Our target is diphthamide biosynthesis protein 3, or possibly one domain of it: a small zinc-binding protein that helps make diphthamide, a modified histidine on elongation factor 2. The binder is an antibody Fv, one heavy and one light variable domain.

The target sequence: MSDDEGISIYDEVEIEDMTFDEAMGVYQFPCPCGDKFQITLEDLLDEQDIAVCPSCSLMIRVIFDLDDLPKPPTSGASGGQVPITA
The starting binder, heavy then light: VH: EVQLVESGGGLVKPGGSLRLSCAASGFTFEDYSFSWVRQTPEKRLEWVATILNKEDVTYFPDSVQGRFTISRDNAKNSLYLQMNSLRAEDTAVYYCARINFEKKSMTLDSWGQGTTVTVSS VL: DIVMTQTPLSLSVTPGQPASISCKSSQSLLNINGNNLLNWYLQKPGQSPQLLIYLASNRASGVPDRFSGSGSGTDFTLKISRVEAEDVGVYYCLQTVNKNLTFGGGTKVEIK

Residues are counted straight along each chain, not by an antibody scheme. The prefixes H: and L: mark the binder's heavy and light chains, and a bare name such as Y10 is always the target's.

The site has three parts. One is the stretch from G6 to D11, with exposed backbone, the ring of Y10 and the acid of D11. Next to it runs F29 to G34, rich in proline and cysteine. The third is the S55 to M59 segment, where polar S57 sits beside greasy L58.

In the starting model, H:L52 and H:V57 in CDR-H2 cover F29, P30 and P32, while H:F101 in CDR-H3 reaches P32, C33, C56 and L58. H:Y59 hydrogen-bonds to D11, and L:K99 in CDR-L3 forms a salt bridge with it.

All of this is computed: the structures are models, and the binding outcomes are estimates from predicted interface scores that nobody has measured. Each variant is built on the incumbent, the best design so far.

Within the binder, the paired L:L30N and L:N98M change decreases its predicted affinity for the target. L:30 is in CDR-L1, L:98 in CDR-L3. L:L30 had a backbone hydrogen bond to S8; L:N30 loses it and only grazes G6. L:N98 rested against Y10, and L:M98 makes just light contact with I9 and Y10. Losing the S8 bond may be part of the cost. The incumbent stays.

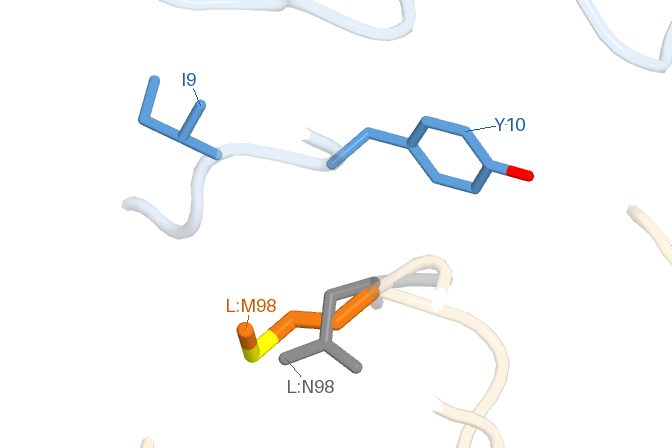
L:N98M beside target residues I9 and Y10, with the old side chain in gray, the new one in orange and the target in blue. Only one of the repeated predictions is pictured each time, with dashes for its possible hydrogen bonds; only those that persist from model to model count as bonds in the text.

H:V57L with L:L30G is worth a look, because it is predicted to impair binding to the target. H:L57 still covers F29 and P30, and L:G30 keeps the backbone bond to S8. The losses are at neighbors: H:K54 drops its bond to the backbone of G34, H:Y59 its packing against D11, and L:N33 its bond to S57. Perhaps the bulkier leucine or the bare glycine unsettles the fit, but we can't say which. The incumbent stays.

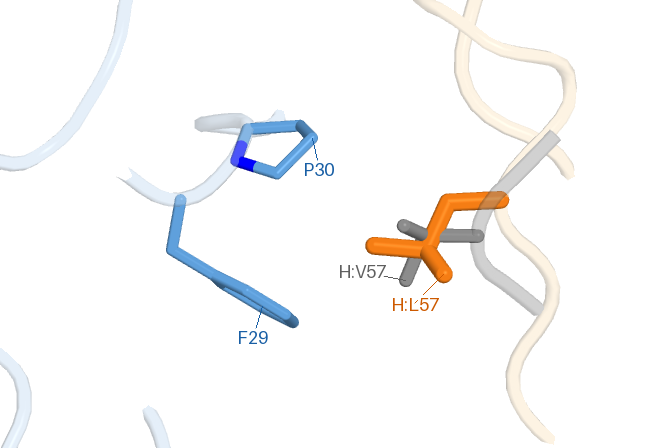
H:V57L beside target residues F29 and P30.

Next card: substitutions H:S105Q in CDR-H3 and L:N31D in CDR-L1, predicted affinity flag up. H:S105 had no steady contact, and H:Q105 now brushes S57. L:N31 only skimmed S8, whereas L:D31 hydrogen-bonds to S57. L:N33 gives up its own bond to S57, so one polar contact replaces another. A charged aspartate may simply suit that serine better, though the glutamine came along too. Both substitutions are carried forward.

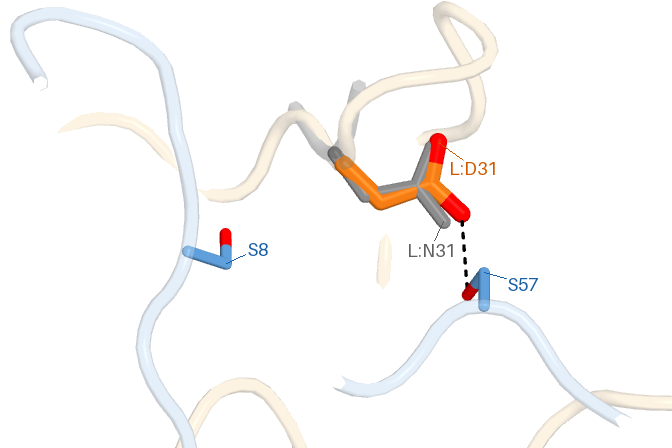
L:N31D beside target residues S8 and S57.

Under H:M106I, L:V97S and L:N98M together, predicted affinity for the target goes down. H:I106 still covers P32 and adds C33, and L:S97 swaps packing against S8 for a hydrogen bond to it. L:M98 again touches I9 and Y10 only lightly. L:S28 gains a backbone bond to S8 as L:L30 loses its own. Meanwhile H:F101 comes away from P32 and L58, and that lost aromatic packing is a plausible reason. The incumbent stays.

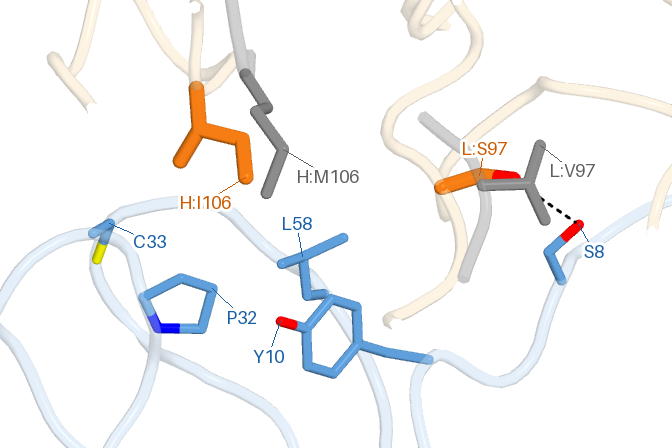
L:V97S and H:M106I beside target residues S8, Y10, P32, C33 and L58.

Within the binder, the H:L52D and H:K104L change decreases its predicted affinity for the target, and by a lot. H:L52 had been lying against P30 and P32, with H:K104, in CDR-H3, skimming S55 and C56. The model no longer places this complex reliably, so there are no new contacts to read. A likely reason is that a charged aspartate is a poor stand-in for leucine against two prolines. The incumbent stays.

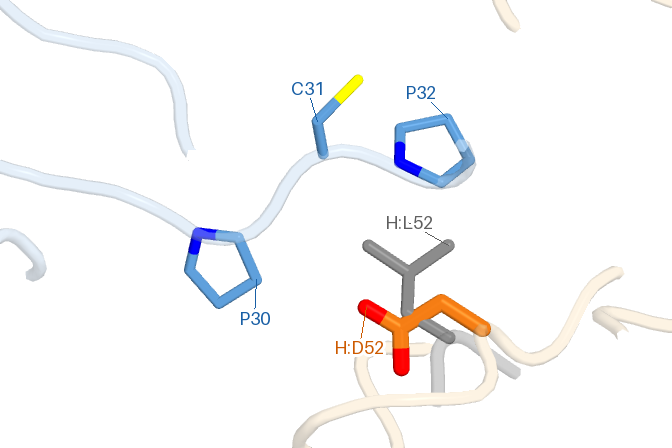
H:L52D beside target residues P30, C31 and P32.

L:L37A with L:N98M is worth a look, because it isn't predicted to move binding to the target much either way. L:37, in CDR-L1, has no steady contact before or after. L:M98 has the same light touch on I9 and Y10 in place of asparagine's packing on Y10. Elsewhere H:K104 settles against C56 and gains backbone hydrogen bonds to S57, while H:K54 leaves K36. Those shifts may offset one another. A tie doesn't displace the incumbent.

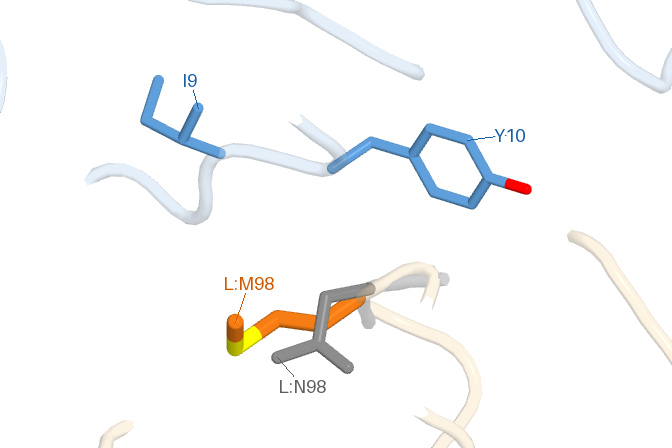
L:N98M beside target residues I9 and Y10, modelled together with L:L37A.

Next card: substitutions H:S33A in CDR-H1 and H:Y59F in CDR-H2, predicted affinity flag down, and steeply. Each removes one hydroxyl group. In the incumbent, the H:S33 side chain hydrogen-bonds to the backbone of P32, and H:Y59 packs against Y10 and D11 while hydrogen-bonding to D11. Neither alanine nor phenylalanine can make those bonds, which probably matters, but the modelled pose is too uncertain to show what replaces them. The incumbent stays.

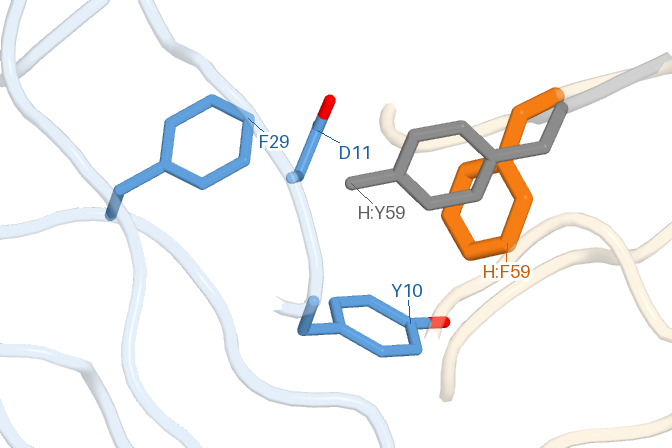
H:Y59F beside target residues Y10, D11 and F29, with the variant laid onto the earlier design's pose.

Under H:E55G, L:L30V and L:V97S, predicted affinity for the target goes up. That isn't obvious from the contacts: H:E55 had packed on P30 and formed a salt bridge with K36, and glycine does neither. H:K54 also leaves P30 and G34. L:V30 keeps its backbone bonding to S8, and L:S97 merely skims S8, I9 and Y10. In exchange, H:S33 now packs against P32, H:L52 against C31 and H:D56 against P30. That closer packing may outweigh the lost charge pair. All three substitutions are carried forward.

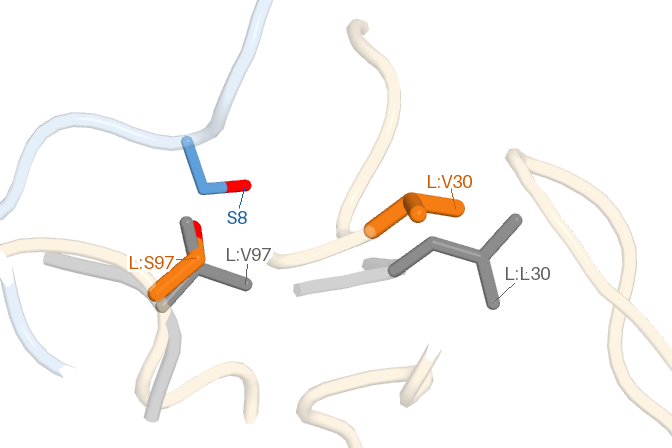
L:V97S and L:L30V beside target residue S8.

Within the binder, the H:M106I and L:S28I change decreases its predicted affinity for the target. H:M106 now lies against Y10 and P32 in the incumbent; isoleucine gives up Y10 for C33. L:I28, in CDR-L1, gains a backbone hydrogen bond to S8. But H:F101 again loses P32 and L58, and H:Q105 loses the hydrogen bond it had come to make with S57. The shorter isoleucine may leave H:F101 less well supported. The incumbent stays.

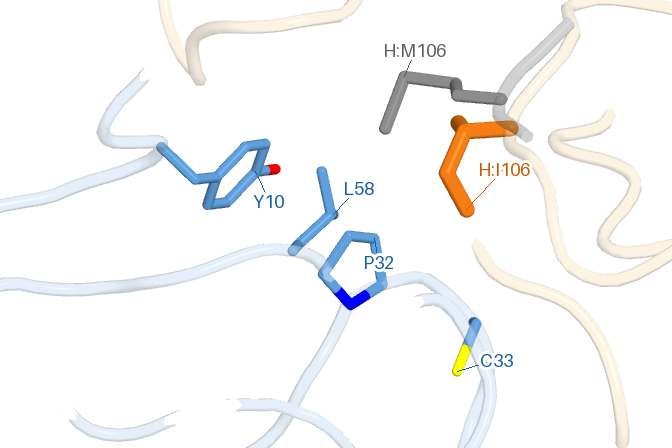
H:M106I beside target residues Y10, P32, C33 and L58.

H:L52F, H:F101N and L:L29F, taken together, are worth a look, because they aren't predicted to shift binding to the target noticeably. H:F52 keeps P30, C31 and P32 and adds Y10. H:N101 lets go of P32 and L58, holds C33 and C56, and hydrogen-bonds to the backbone of S55. L:F29, in CDR-L1, only grazes G6 and S8. H:Q105 loses S57 and H:M106 loses Y10. The larger aromatic at H:52 may be making up for the ring removed at H:101. The incumbent stays.

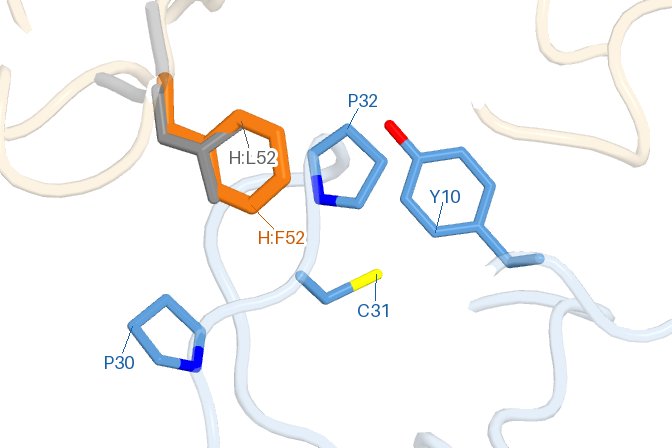
H:L52F beside target residues Y10, P30, C31 and P32.

Next card: substitutions H:N53S, H:F101M and L:V30I, predicted affinity flag down. The direct contacts hardly change. H:S53, in CDR-H2, brushes G34 as asparagine did, H:M101 covers the same four residues as phenylalanine, and L:I30 keeps the backbone bonds to S8. What goes is H:S33 packing on P32 and the H:Q105 bond to S57. Methionine lacks an aromatic ring, which might count here, but the contacts explain this result only in part. The incumbent stays.

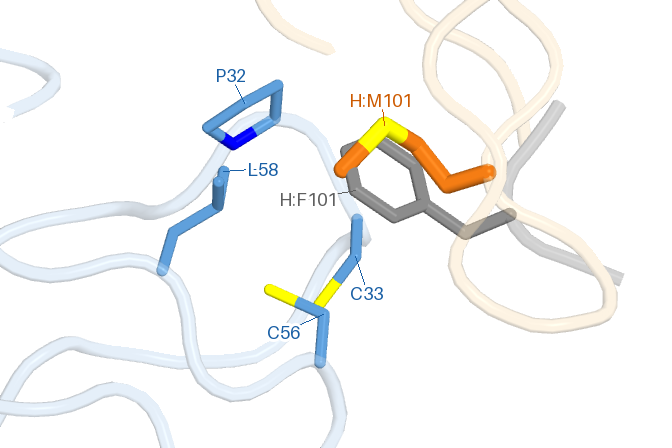
H:F101M beside target residues P32, C33, C56 and L58.

Under H:L52M, H:Y59F, H:I99W and H:F101L, predicted affinity for the target goes down a long way. H:M52 keeps leucine's contacts, and H:W99, in CDR-H3, now packs on P32. H:F59 stays on Y10 and picks up F29, but loses D11 entirely. H:L101 shrinks to a light touch on C33, although H:M106 moves over to C33, C56 and L58. The missing tyrosine hydroxyl is one likely cost among four simultaneous changes. The incumbent stays.

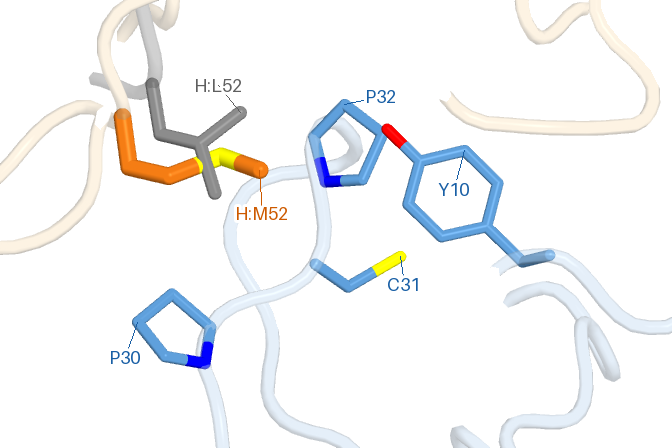
H:L52M beside target residues Y10, P30, C31 and P32, modelled with H:Y59F, H:I99W and H:F101L.

Within the binder, the H:L52M, H:F101V and L:I32F change decreases its predicted affinity for the target, again by a large margin. This time H:M52 holds only P32. H:V101 keeps C33 but not P32, C56 or L58. L:F32, in CDR-L1, stays on M59 and trades I7 for S57. Valine is much smaller than phenylalanine, so a thinner hydrophobic contact is a reasonable suspicion. The incumbent stays.

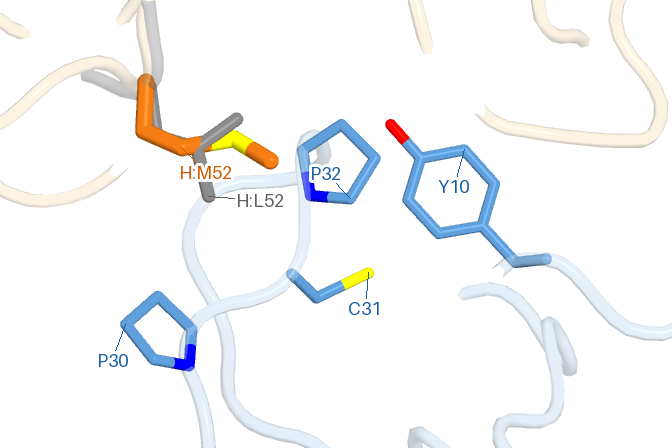
H:L52M beside target residues Y10, P30, C31 and P32, modelled with H:F101V and L:I32F.

H:L52Q, H:Y59V and L:N98W are worth a look together, because they are predicted to impair binding to the target severely. H:Q52 hydrogen-bonds to the backbone of C31 and still touches P32, but leaves P30. H:V59 has no steady contact at all, so Y10 and D11 lose that partner. L:W98 spreads across I9, Y10, D11 and E12, and even that broad surface doesn't rescue the prediction. Valine can't hydrogen-bond to D11 through its side chain, which may weigh heavily. The incumbent stays.

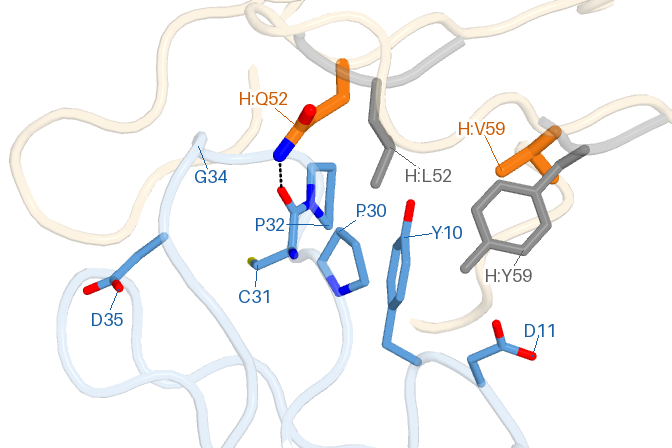
H:L52Q and H:Y59V beside target residues Y10, D11, P30, C31, P32, G34 and D35.

Next card: substitutions H:F34M in CDR-H1, L:S28I in CDR-L1, L:A60F in CDR-L2 and L:N98M in CDR-L3, predicted affinity flag up. H:34 and L:60 have no steady target contact before or after. L:M98 again has a lighter hold than asparagine. The visible gain is at L:28, where serine only brushed S8, and isoleucine packs on G6 and forms a backbone hydrogen bond to S8. That extra contact may help, but the four changes can't be separated. All are carried forward.

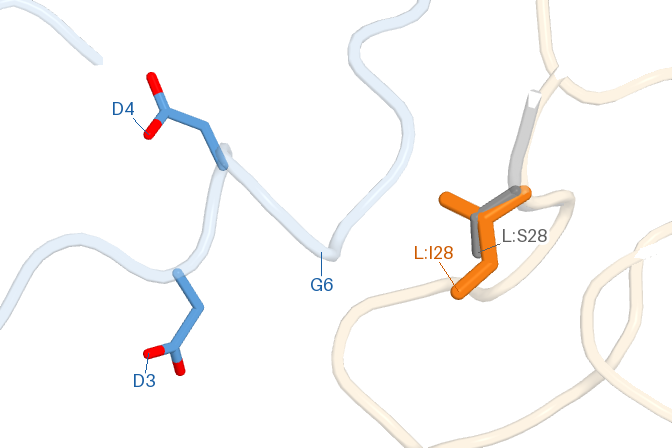
L:S28I beside target residues D3, D4 and G6.

Under H:Y59E, H:K104R and L:K99N, predicted affinity for the target goes down sharply. The incumbent has H:Y59 and L:K99 both gripping Y10 and D11, the lysine through its salt bridge and backbone bonding as well. H:K104 just skims S55, C56 and S57. The modelled pose is again unreliable, so the new contacts can't be read. Charge offers a likely reason: glutamate would put a negative group near acidic D11, while asparagine removes a positive one. The incumbent stays.

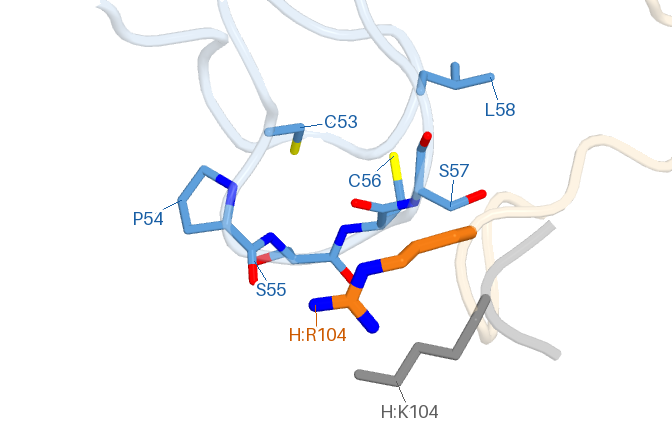
H:K104R beside target residues C53, P54, S55, C56, S57 and L58, with the variant laid onto the earlier design's pose.

Within the binder, the H:N53K, L:D31N and L:S97G change decreases its predicted affinity for the target. H:K53 gains packing on G34. L:N31 loses aspartate's bond to S57 and grazes I7 instead, while L:N33 takes up a bond to S57. L:G97 keeps the same light contacts as serine. H:D56 leaves P30, and H:Q105 loses S57. Removing aspartate's charge may hurt, though it isn't isolated here. The incumbent stays.

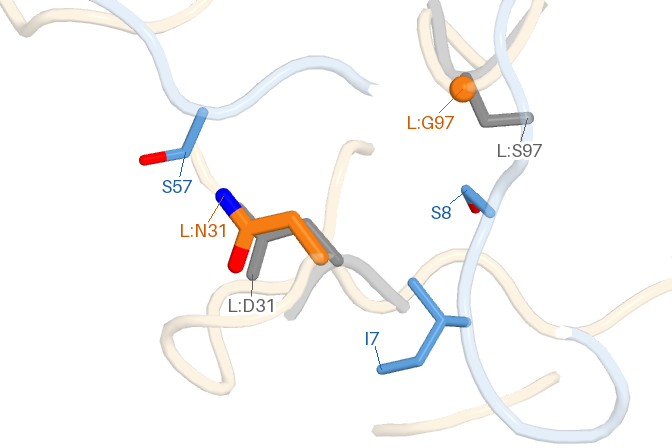
L:S97G and L:D31N beside target residues I7, S8 and S57.

L:I28H with L:K99L is worth a look, because it is predicted to impair binding to the target badly. L:H28 still packs on G6 but loses the backbone bond to S8. L:L99 is informative: it keeps lysine's backbone bonding to Y10 and its packing on Y10 and D11, and loses only the salt bridge. H:Y59 also loses its packing on D11. An uncharged leucine can't answer D11's negative charge, and that is probably a good part of the drop. The incumbent stays.

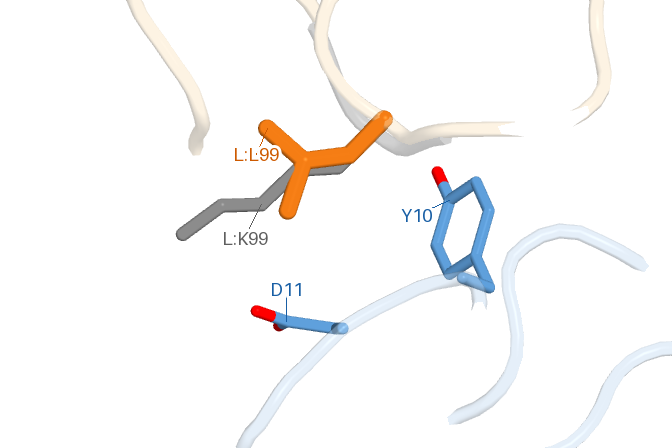
L:K99L beside target residues Y10 and D11.

So the overall best is the design that took in H:F34M, L:S28I, L:A60F and L:N98M, on top of H:S105Q, L:N31D, H:E55G, L:L30V and L:V97S. It is predicted to bind far better than the starting binder.

The final binder, heavy then light: VH: EVQLVESGGGLVKPGGSLRLSCAASGFTFEDYSMSWVRQTPEKRLEWVATILNKGDVTYFPDSVQGRFTISRDNAKNSLYLQMNSLRAEDTAVYYCARINFEKKQMTLDSWGQGTTVTVSS VL: DIVMTQTPLSLSVTPGQPASISCKSSQILVDINGNNLLNWYLQKPGQSPQLLIYLASNRFSGVPDRFSGSGSGTDFTLKISRVEAEDVGVYYCLQTSMKNLTFGGGTKVEIK

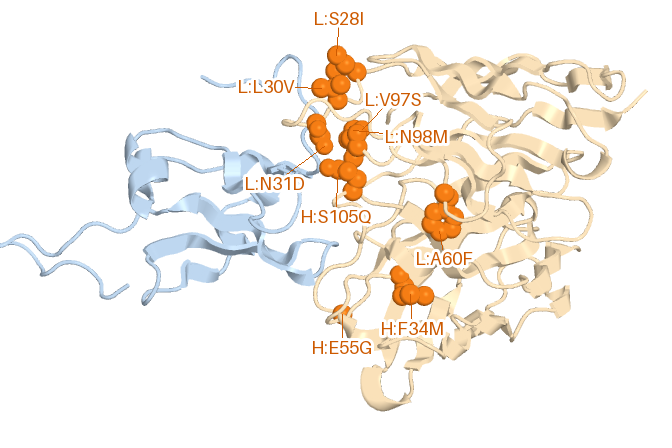
The whole final complex, with the target in pale blue, the binder in pale orange and the side chains that differ from the start as orange spheres.

What does this target want from a binder? Every variant here carried more than one substitution, so these are leanings in the predictions, not isolated effects.

Start with D11. The predictions favor tyrosine at H:59, for its ring and its hydroxyl, and a positive lysine at L:99. Phenylalanine, valine and glutamate at H:59, and asparagine and leucine at L:99, all appeared in variants that fell far behind.

Against P30, C31 and P32, H:52 wants a hydrophobic side chain. Leucine is the safe choice, and phenylalanine came out level in its one combination. Aspartate and glutamine went with large losses, but so did methionine, so being hydrophobic may not be enough. H:S33 is worth keeping for its bond to the backbone of P32.

Around C33, C56 and L58, a large aromatic at H:101 looks favorable. Methionine, leucine and valine all came with losses, while asparagine broke even only alongside H:L52F. Methionine at H:106 seems the better neighbor, since isoleucine came with a loss both times.

At S8, what matters is a CDR-L1 backbone that can reach it. Valine at L:30 fits that, but glycine and isoleucine kept the bond and still lost ground, so the bond alone isn't sufficient. Isoleucine at L:28 has gone both ways. For S57, aspartate at L:31 is favored: it arrived with a gain, and removing it came with a loss.

Some positions stay open. L:N98M appeared in losing, level and winning combinations, so it earns no verdict. The salt bridge from H:E55 to K36 looks dispensable, since the design improved without it.

In short, the predictions favor keeping the tyrosine and lysine on D11, keeping bulky hydrophobics over the proline and cysteine stretch, and avoiding acidic side chains at H:52 and H:59.